Editing a minibinder against enterobactin synthetase

Target, enterobactin synthetase from Streptomycetaceae (possibly one domain of it): MRDALTRGGAADRASDARATRPDPVSGRAGAEHAVLLLRPVLRARGLSLGLARADDPRARPAGPGEWESAVAMPPPRRRDFLAGRCAARRALAEAGGPAGEIPRAGRRPLFPCGFAGSISHSGGLAVALVAPGAHALGCDLELRGLPLDSAHIVLGPDERTGVDTESRLLAAFSAKEAAFKAFSASLGADAPATLLGIGTRPVPGGFRAWPRQLPGHVIDVGVRNAGSGVFSWAVIDG

Starting binder, 82 residues: MKTKAKELILLPEGLEKPEDLTGELKVIKDKSGTYAYVKTKDGKWVKFEYDYDEEDNAAYLYNDNIYLKVFASEPFEIIEEE

Predicted structure:
């Protein structure tokens, strides 16, 4: 899930004076810098990191599967999709994995045999994490906040009690997205179908998360600031 | 009554903010493709190209310069038409 708000969001911002003002460099560039600083922390956990901007000229289809998916997409979706695949290949290269395309299997990225991976994009920045072995893995990048009055869509009543700021809502939402993707990769038909099907509890540095239907399947979800947004990750050991 | 729309979070990803869209949405697949229709406050339906991305657990809607990431509390039902 990307941000709930467009950057800079006031209706009158379309005036010519405001229209010529560049988007603050801080949004995407600041987030990119902040995520790169996480590389040592992630590497210490066996996670290889890759990044790509949606406007990176090297974010091209790496094979016919990516090409077929990309041409079926509208241009802004296509740029995000290809940037995600570029980030994933960069993460694979760091992990010593094979080069080549990462096609869709259904609506999911199909990582090479022997590697778990997860891709996320927000605000024109794509991020990927990769780990060798049979780990299930989820990551989530959110550069824009959610409206606080939308908390009930993603958080159960037990979770909403501790969420009184947009920053806390964004962190909890992003943690649930990372957990959702990790559970989807590891639990098959038993995976939660919605974010509401995941329970969470805040802990230092992130959250513990579990499928509500399988509450013994508890995982740790890391959450860190990414500029004004957040980056989250969840790993399930094999 | 079965509703075809769900309570939604509509996240603008493009430069233009969507018009007065509500949280009412339906997804229709026909011969030409899969489309999402989002209802406006005055009761009209705006048509968007639709792509659901399991990677992000979100739908992406695109129409002209309006680009939305959409999250709902329940999965979207796709209505098949000819």
């Amino acid at each position: 899930m990307r941000d709930a708000l467009t950057r800079g969001g006031a209706a009158d911002r379309a005036s010519d004076a405001r229209a010529t003002r560049p988007d603050p460099v801080s949004g995407r560039a600041g987030a990119e810098h902040a995520v790169l600083l996480l590389r040592p922390v992630l590497r210490a956990r066996g996670l290889s990191l890759g990044l790509a901007r949606a406007d990176d000229p090297r974010a091209r289809p790496a094979g016919p599967g990516e090409w077929e998916s990309a041409v079926a997409m509208p241009p802004p979706r296509r740029r995000d999709f290809l940037a995600g695949r570029c980030a994933a290949r960069r993460a694979l290269a760091e992990a010593g994995g094979p080069a080549g395309e990462i096609p869709r299997a259904g609506r999911r990225p199909l990582f090479p045999c022997g590697f778990a991976g997860s891709i996320s994009h927000s605000g024109g920045l794509a991020v990927a994490l990769v780990a060798p072995g049979a780990h299930a893995l989820g990551c989530d990048l959110e550069l824009r906040g959610l409206p606080l009055d939308s908390a009930h869509i993603v958080l159960g009543p037990d979770e909403r009690t501790g969420v009184d700021t947009e920053s806390r809502l964004l962190a909890a939402f992003s943690a649930k997205e990372a957990a959702f993707k990790a559970f989807s990769a590891s639990l098959g038909a038993d995976a939660p179908a919605t974010l509401l099907g995941i329970g969470t509890r805040p802990v230092p540095g992130g959250f513990r998360a579990w499928p509500r239907q399988l509450p013994g399947h508890v995982i740790d979800v890391g959450v860190r600031n990414a500029g004004s947004g957040v980056f989250s990750w969840a790993v399930i050991d094999g | 009554m079965k509703t075809k729309a769900k309570e939604l979070i509509l996240l603008p990803e493009g430069l233009e903010k969507p018009e007065d869209l509500t949280g009412e949405l339906k997804v229709i697949k026909d011969k030409s493709g899969t489309y999402a229709y989002v209802k406006t406050k005055d009761g009209k339906w705006v048509k968007f190209e639709y792509d659901y991305d399991e990677e992000d657990n979100a739908a992406y809607l695109y129409n002209d310069n309006i680009y939305l990431k959409v999250f709902a509390s329940e999965p979207f039902e796709i209505i098949e038409e000819e």

The site has a charged side and a greasier one. The binder's acidic D51, D53, E54 and E55 face target R77, R85, R104, R107 and R108. Binder I9, L11 and F71 cover a patch that includes target L146, I153, V154 and L195, while binder Y60, Y62 and Y67 lie around target P74, P76, R77 and H121. Every structure and every effect on binding here comes from computation, not experiment. The starting binder is the first running best.

Design 1. With E7R+E13D+E55K+F71I, the binder is predicted to bind less readily than the running best. Originally E7 hydrogen-bonds to target H152, E13 grazes target G123, E55 forms a salt bridge with target R85, and F71 rests on the greasy patch. The variant cannot be placed reliably, so its contacts are unknown. A lysine facing R85 would turn attraction into repulsion, one plausible cause among several.

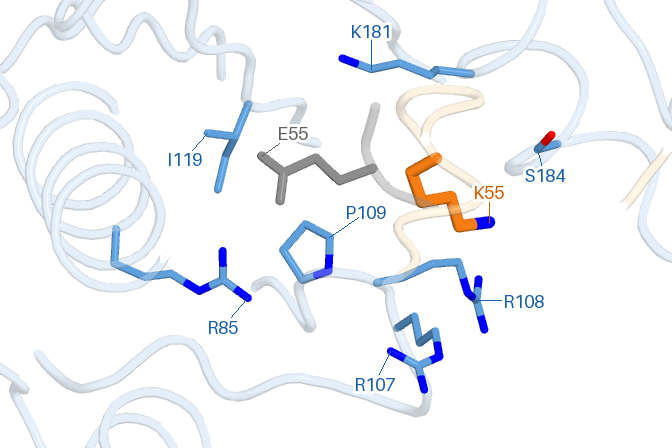
E55K, with the variant laid onto the earlier pose near target R85, P109, I119 and K181; the old side chain is gray, the new one orange and the target's residues blue. Only one of the repeated predictions is pictured each time, with dashes for its possible hydrogen bonds; the text counts only contacts that most of the models share.

Design 2. What I9E+D51L+E55H+F71Y does to predicted binding is weaken it greatly. No dependable pose emerges. I9E puts a charge where isoleucine lay against target L146, S150 and I153, while D51L removes the carboxylate that paired with target R77, R104 and R107. Both look mismatched, but the loss of the E55 charge and the added hydroxyl at 71 may also contribute.

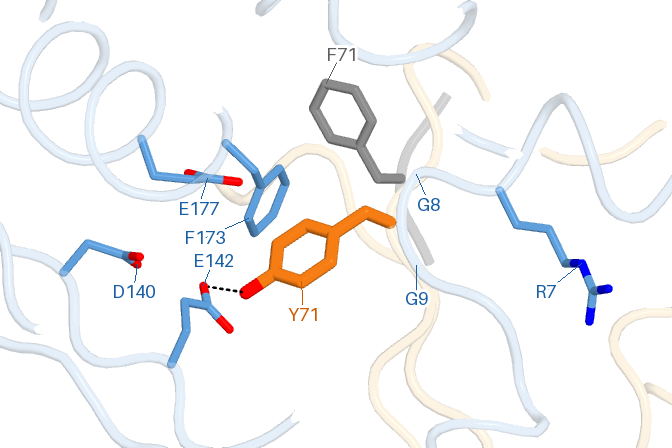
F71Y, shown with target D140, E142, F173 and E177.

Design 3. Once E7F+E13N+D53E+E54R is in the sequence, expected affinity is lower. The binder shifts, F7 loses the hydrogen bond to target H152, and N13 makes no lasting contact. The longer E53 keeps the salt bridge to target R77 and adds one to R104. R54 retains the backbone hydrogen bond to target R107 and reaches F180 and S184, but gives up the salt bridge to R108. Binder L8 settles on target L146 and I153 as I9 slips off S150 and I153. The gains apparently fail to cover the losses.

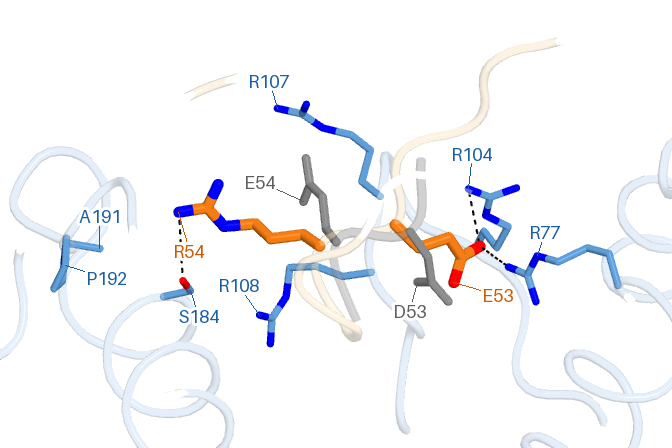
E54R and D53E, shown with target R77, R104, R107, R108 and S184.

Design 4. The computed verdict on L11I+P12S is essentially unchanged binding. I11 keeps leucine's contact with target L146 and also lies against R144. Where proline only brushed target R144, S12 makes a backbone hydrogen bond to it, and binder E13 gains a salt bridge to the same arginine. Binder E7, however, no longer nestles against target H152. These changes may offset each other, and the starting binder remains the running best.

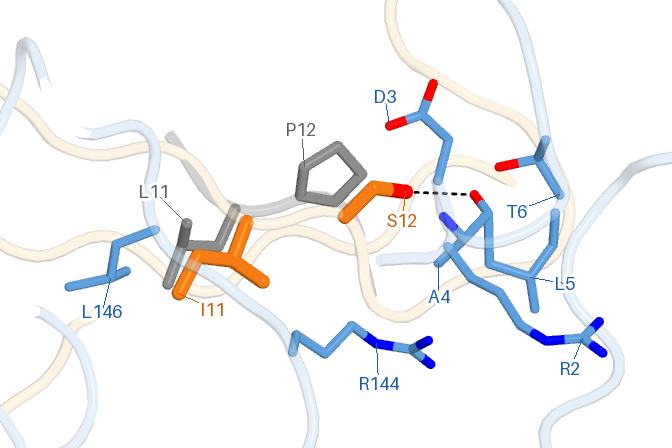
L11I and P12S, shown with target R144 and L146.

Design 5. Carrying L11V+K69M, the binder is predicted to engage the target less readily. Its placement is uncertain. Valine may be too short to cover target L146 as L11 does, and methionine removes a positive charge at the fringe of target H121 and E142. The two effects cannot be separated.

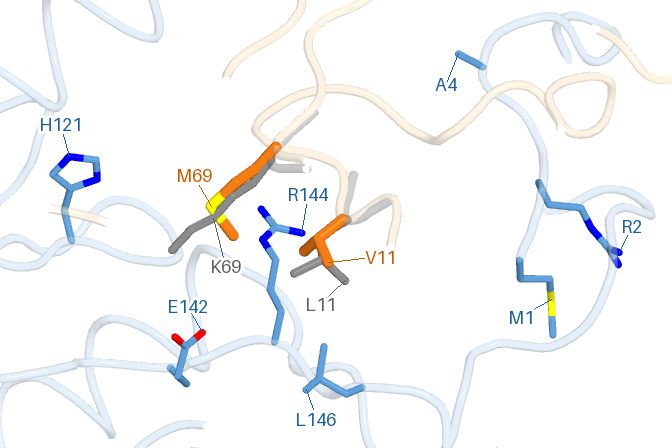
L11V and K69M, shown with target H121, E142, R144 and L146.

Design 6. The modelled effect of P12S+D53K+Y60F+P75L is to weaken binding sharply. The pose is unresolved. D53K replaces the salt-bridge partner of target R77 with a like charge, the likeliest culprit. Y60F removes a hydroxyl from the ring lying on target R77 and H121, and P75L alters a loop that skims target A193 and T194. P12S was tolerated in design 4, making it a weaker suspect.

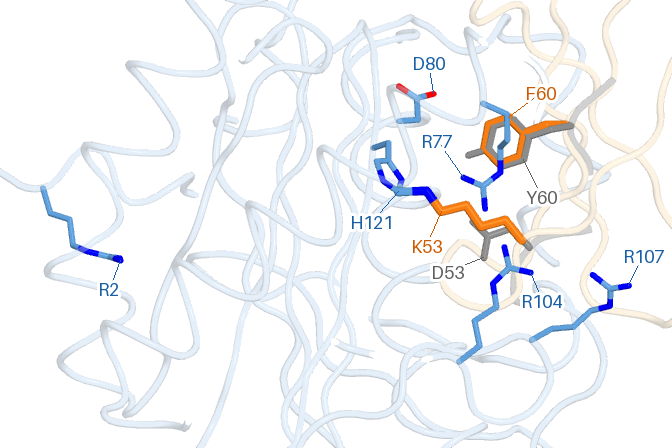
D53K and Y60F, shown with target R77, R104, R107 and H121.

Design 7. With Y62W+V70I in place, predicted affinity falls. Y62 sits against target P74 and P76, a common pairing of an aromatic ring with prolines, while V70 has no persistent target contact. Tryptophan may be too bulky for that surface, but without a trustworthy pose this remains a guess.

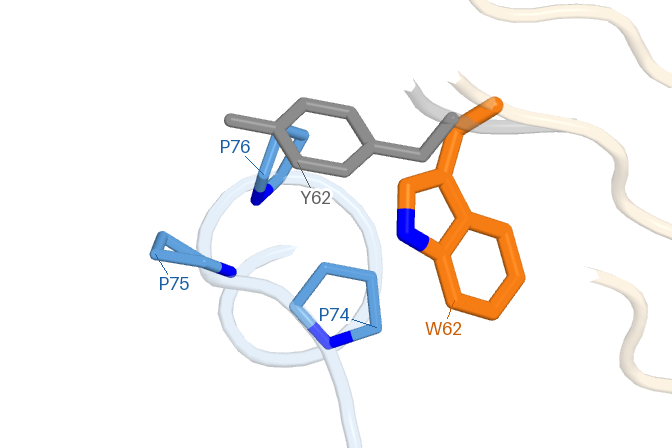
Y62W, shown with target P74, P75 and P76.

Design 8. For E13R+E49N, the prediction is reduced binding. E13 only skims target G123, and E49 leans on target P74. These modest contacts do not explain the loss, and the variant has no reliable placement. Both edits remove negative charge, which may matter against such an arginine-rich site.

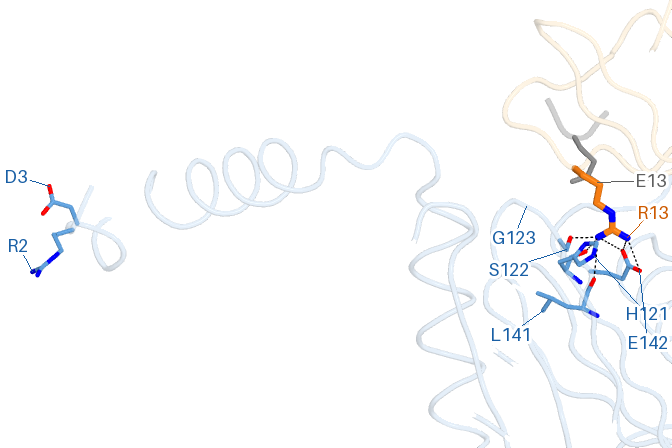
E13R, shown with target H121, S122, G123 and E142.

Design 9. Given E13Y+Y52D+E55W+F71L, the binder is expected to bind far less readily. No convincing pose is found. Y52D removes the ring from a residue that lies along target R107, although its backbone hydrogen bond would not itself require tyrosine. E55W trades the salt bridge with target R85 for bulk, F71L shrinks the cover over the greasy patch, and E13Y removes another acid. The damage may be shared.

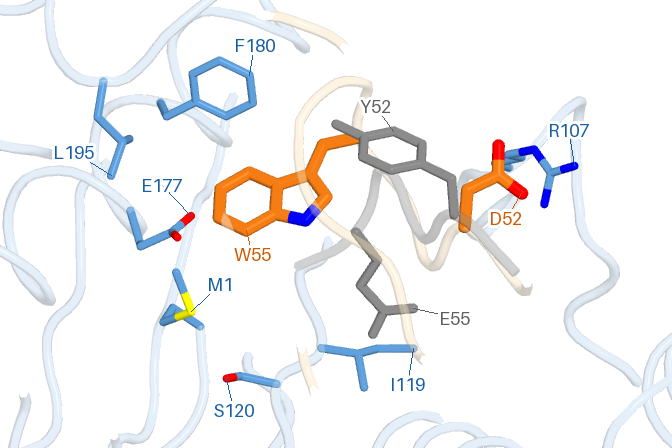
E55W and Y52D, with the variant laid onto the earlier pose near target R107, I119, S120, E177 and F180.

Design 10. What L11F+E54K does in the model is weaken binding. The complex is too uncertain for new contacts to be read. Phenylalanine may fit target L146 less well than leucine, and lysine cannot keep the E54 salt bridge to target R108. As in design 3, a positive residue at 54 accompanies a loss.

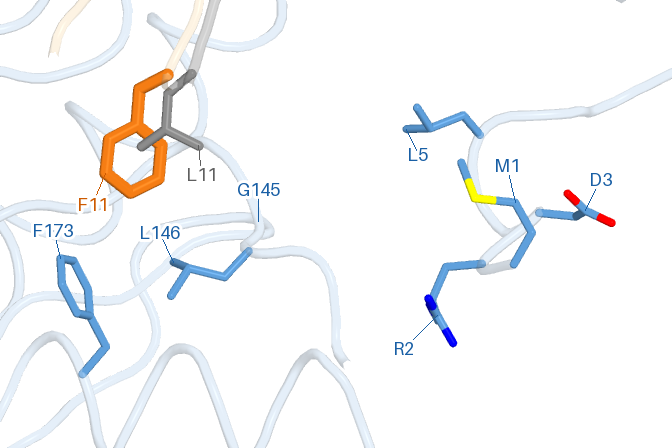
L11F, shown with target G145, L146 and F173.

Design 11. Once E7A+D51E+E54K+K69Y is introduced, computed affinity drops. Again the pose is undetermined. Alanine cannot make the E7 hydrogen bond to target H152, and tyrosine removes the K69 charge near target E142. D51E keeps its charge but may overreach among target R77, R104 and R107. The recurrence of E54K strengthens the suspicion against it without isolating it.

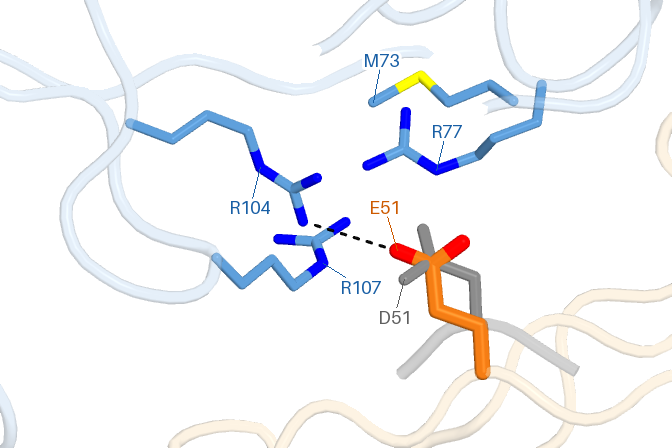
D51E, shown with target M73, R77, R104 and R107.

Design 12. The predicted verdict on D56H+V70A+F71M+P75H is reduced binding. The binder finds no well-defined position. D56H replaces a small acid hydrogen-bonded to target H121 with a larger ring, and F71M puts a flexible chain where a ring met target I153, V154 and L195. These seem likelier causes than the edits at 70 and 75, which have little or no target contact. The starting binder is still the running best.

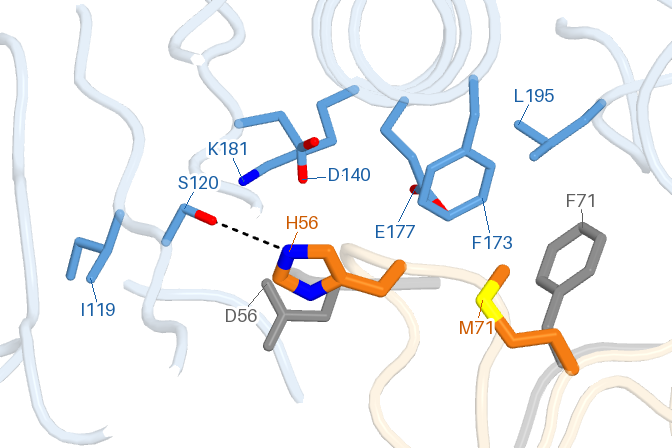
D56H and F71M, shown with target S120, F173, E177, K181 and L195.

Design 13. Bearing L8A+P12S, the binder is predicted to bind more readily. S12 again makes the backbone hydrogen bond to target R144, plausibly because replacing proline frees the backbone amide and relaxes the strand. A8 only grazes target I153, as leucine did, and binder E49 loses its contact with target P74. P12S brought no net gain alongside L11I, so L8A may matter in a way the contacts do not show. Both edits carry forward into the new running best.

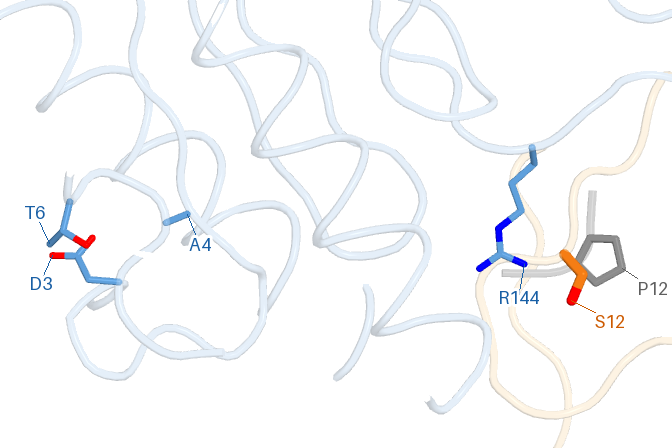
P12S, shown with target D3, A4, T6 and R144.

Design 14. What L11I+L15E+N65G+V70A does to predicted binding is strengthen it. I11 extends its contact from target L146 to R144, whose long side chain offers some nonpolar surface. Positions 15, 65 and 70 have no lasting target contact before or after, so any effect is probably indirect, through the binder's shape or charge. The I11 contact also appeared in the neutral design 4 and cannot take sole credit. All four edits join the running best.

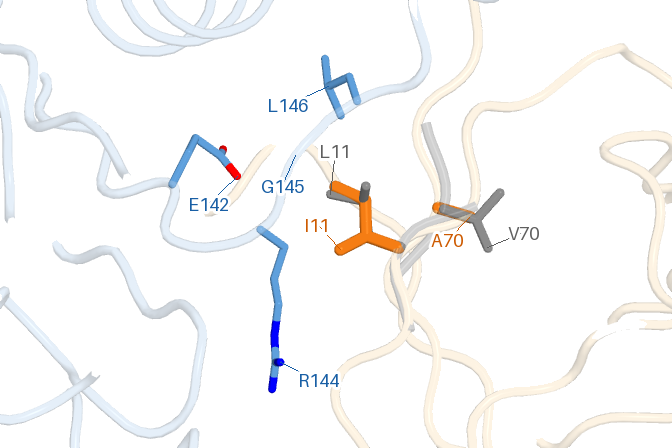
L11I and V70A, shown with target E142, R144, G145 and L146.

Design 15. With P18I+D20N+T22V+T34I in the sequence, expected affinity is higher. None of these positions previously held a steady contact. Now I18 lies against target T6, N20 hydrogen-bonds to the backbone of target G145 and rests on P147, and V22 meets target D149, S150 and I153. I34 stays clear of the target. Binder E16 also gains a salt bridge to target R2 and binder T40 touches target A4, while binder E7 leaves target I153. Asparagine can donate a hydrogen bond where aspartate cannot, and valine suits I153 better than polar threonine. The broader interface probably explains the gain, and this becomes the running best.

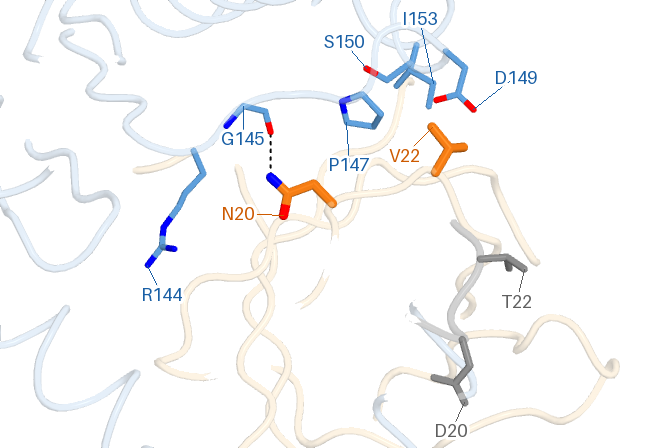
T22V and D20N, with the old binder laid onto the new pose near target G145, P147, D149, S150 and I153.

Design 16. The modelled verdict on E7S+A8L+F48I+D56A is greatly reduced binding. S7 touches target I153 but loses the hydrogen bond to H152, and L8 still only brushes I153. I48 loses phenylalanine's contact with target M1. A56 cannot make the hydrogen bonds that D56 now forms with target S120 and H121. The binder shifts, pulling its E16 and I18 off target R2 and T6 and bringing its E13 near the like charge of target D80. Losing several anchors together likely accounts for the size of the drop.

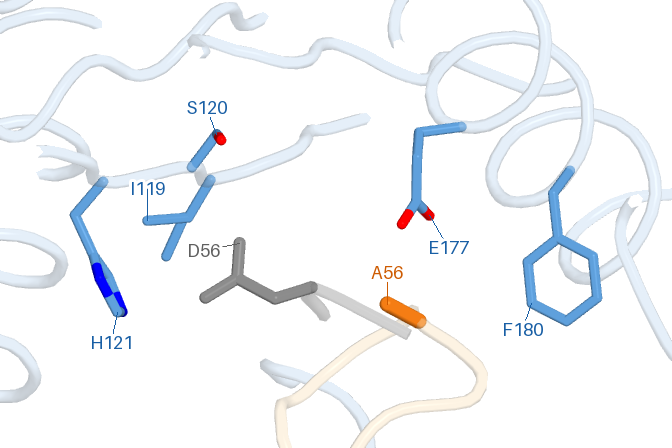
D56A, shown with target S120, H121, E177 and F180.

Design 17. With E19Y+E55L, the binder is predicted to bind far less readily. Position 19 makes no steady contact either way. L55 keeps the contact with target P109 and the backbone hydrogen bond to K181, but loses the salt bridge to R85 and the contact with I119. Its neighbours loosen too: binder E54 loses its backbone bond to target R107, binder D56 its bond to target S120, and binder N57 its packing against target E177. D56 does gain a salt bridge to target K181. E55 thus seems to anchor the whole loop, which fits the losses with lysine, histidine and tryptophan there, though it is never edited alone.

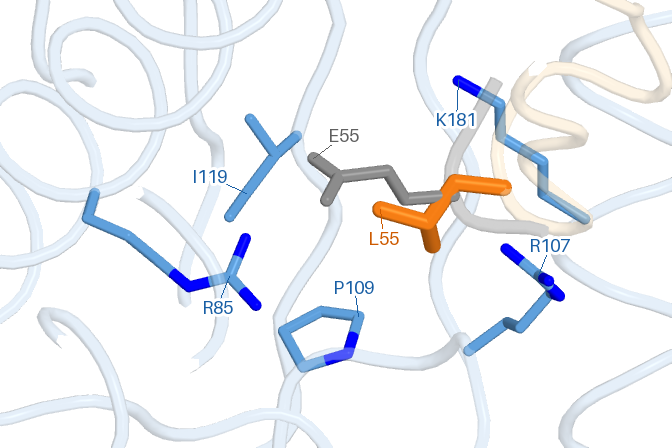
E55L, shown with target R85, R107, P109, I119 and K181.

The overall best is design 15, with a confidently modelled interface and predicted binding far better than the start. It carries L8A+L11I+P12S+L15E+P18I+D20N+T22V+T34I+N65G+V70A.

Final sequence: MKTKAKEAILISEGEEKIENLVGELKVIKDKSGIYAYVKTKDGKWVKFEYDYDEEDNAAYLYNDGIYLKAFASEPFEIIEEE

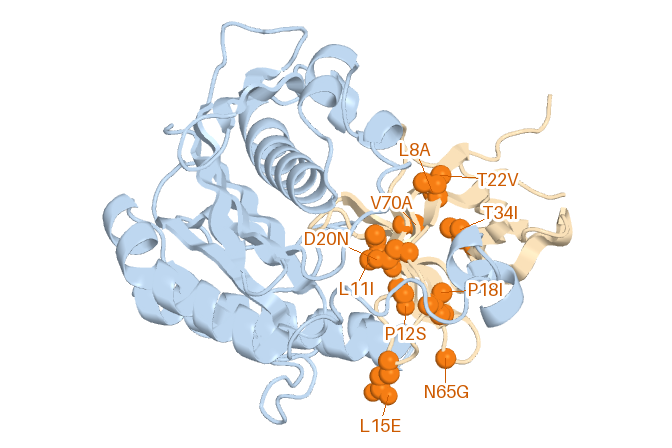
The whole final complex, with the target pale blue, the binder pale orange and the side chains that differ from the start as orange spheres.

The predictions favor an intact acidic core: binder D51 and D53 facing the target's R77, R104 and R107 cluster, E54 paired with target R108, and E55 with target R85. Beside it they favor a small hydrogen-bond acceptor, D56, at target S120 and H121, and elsewhere they retain binder E7 at target H152. The aromatics also stay, with binder F48 on target M1, Y52 on R107, Y60, Y62 and Y67 around P76 and R77, and F71, which in the final model lies on target F173 and E177.

The predicted gains come from building outward from that core. They favor branched nonpolar side chains at binder 9, 11, 18 and 22, against target I153, L146 and T6, along with a small residue at 8, serine at 12 for target R144, and asparagine at 20 for the target G145 backbone. They disfavor positive residues at binder 53 to 55, removing the acid at 51, 55 or 56, a charge at 9, and swapping out F71. Since every design combines edits, these preferences are inferences from groups of changes.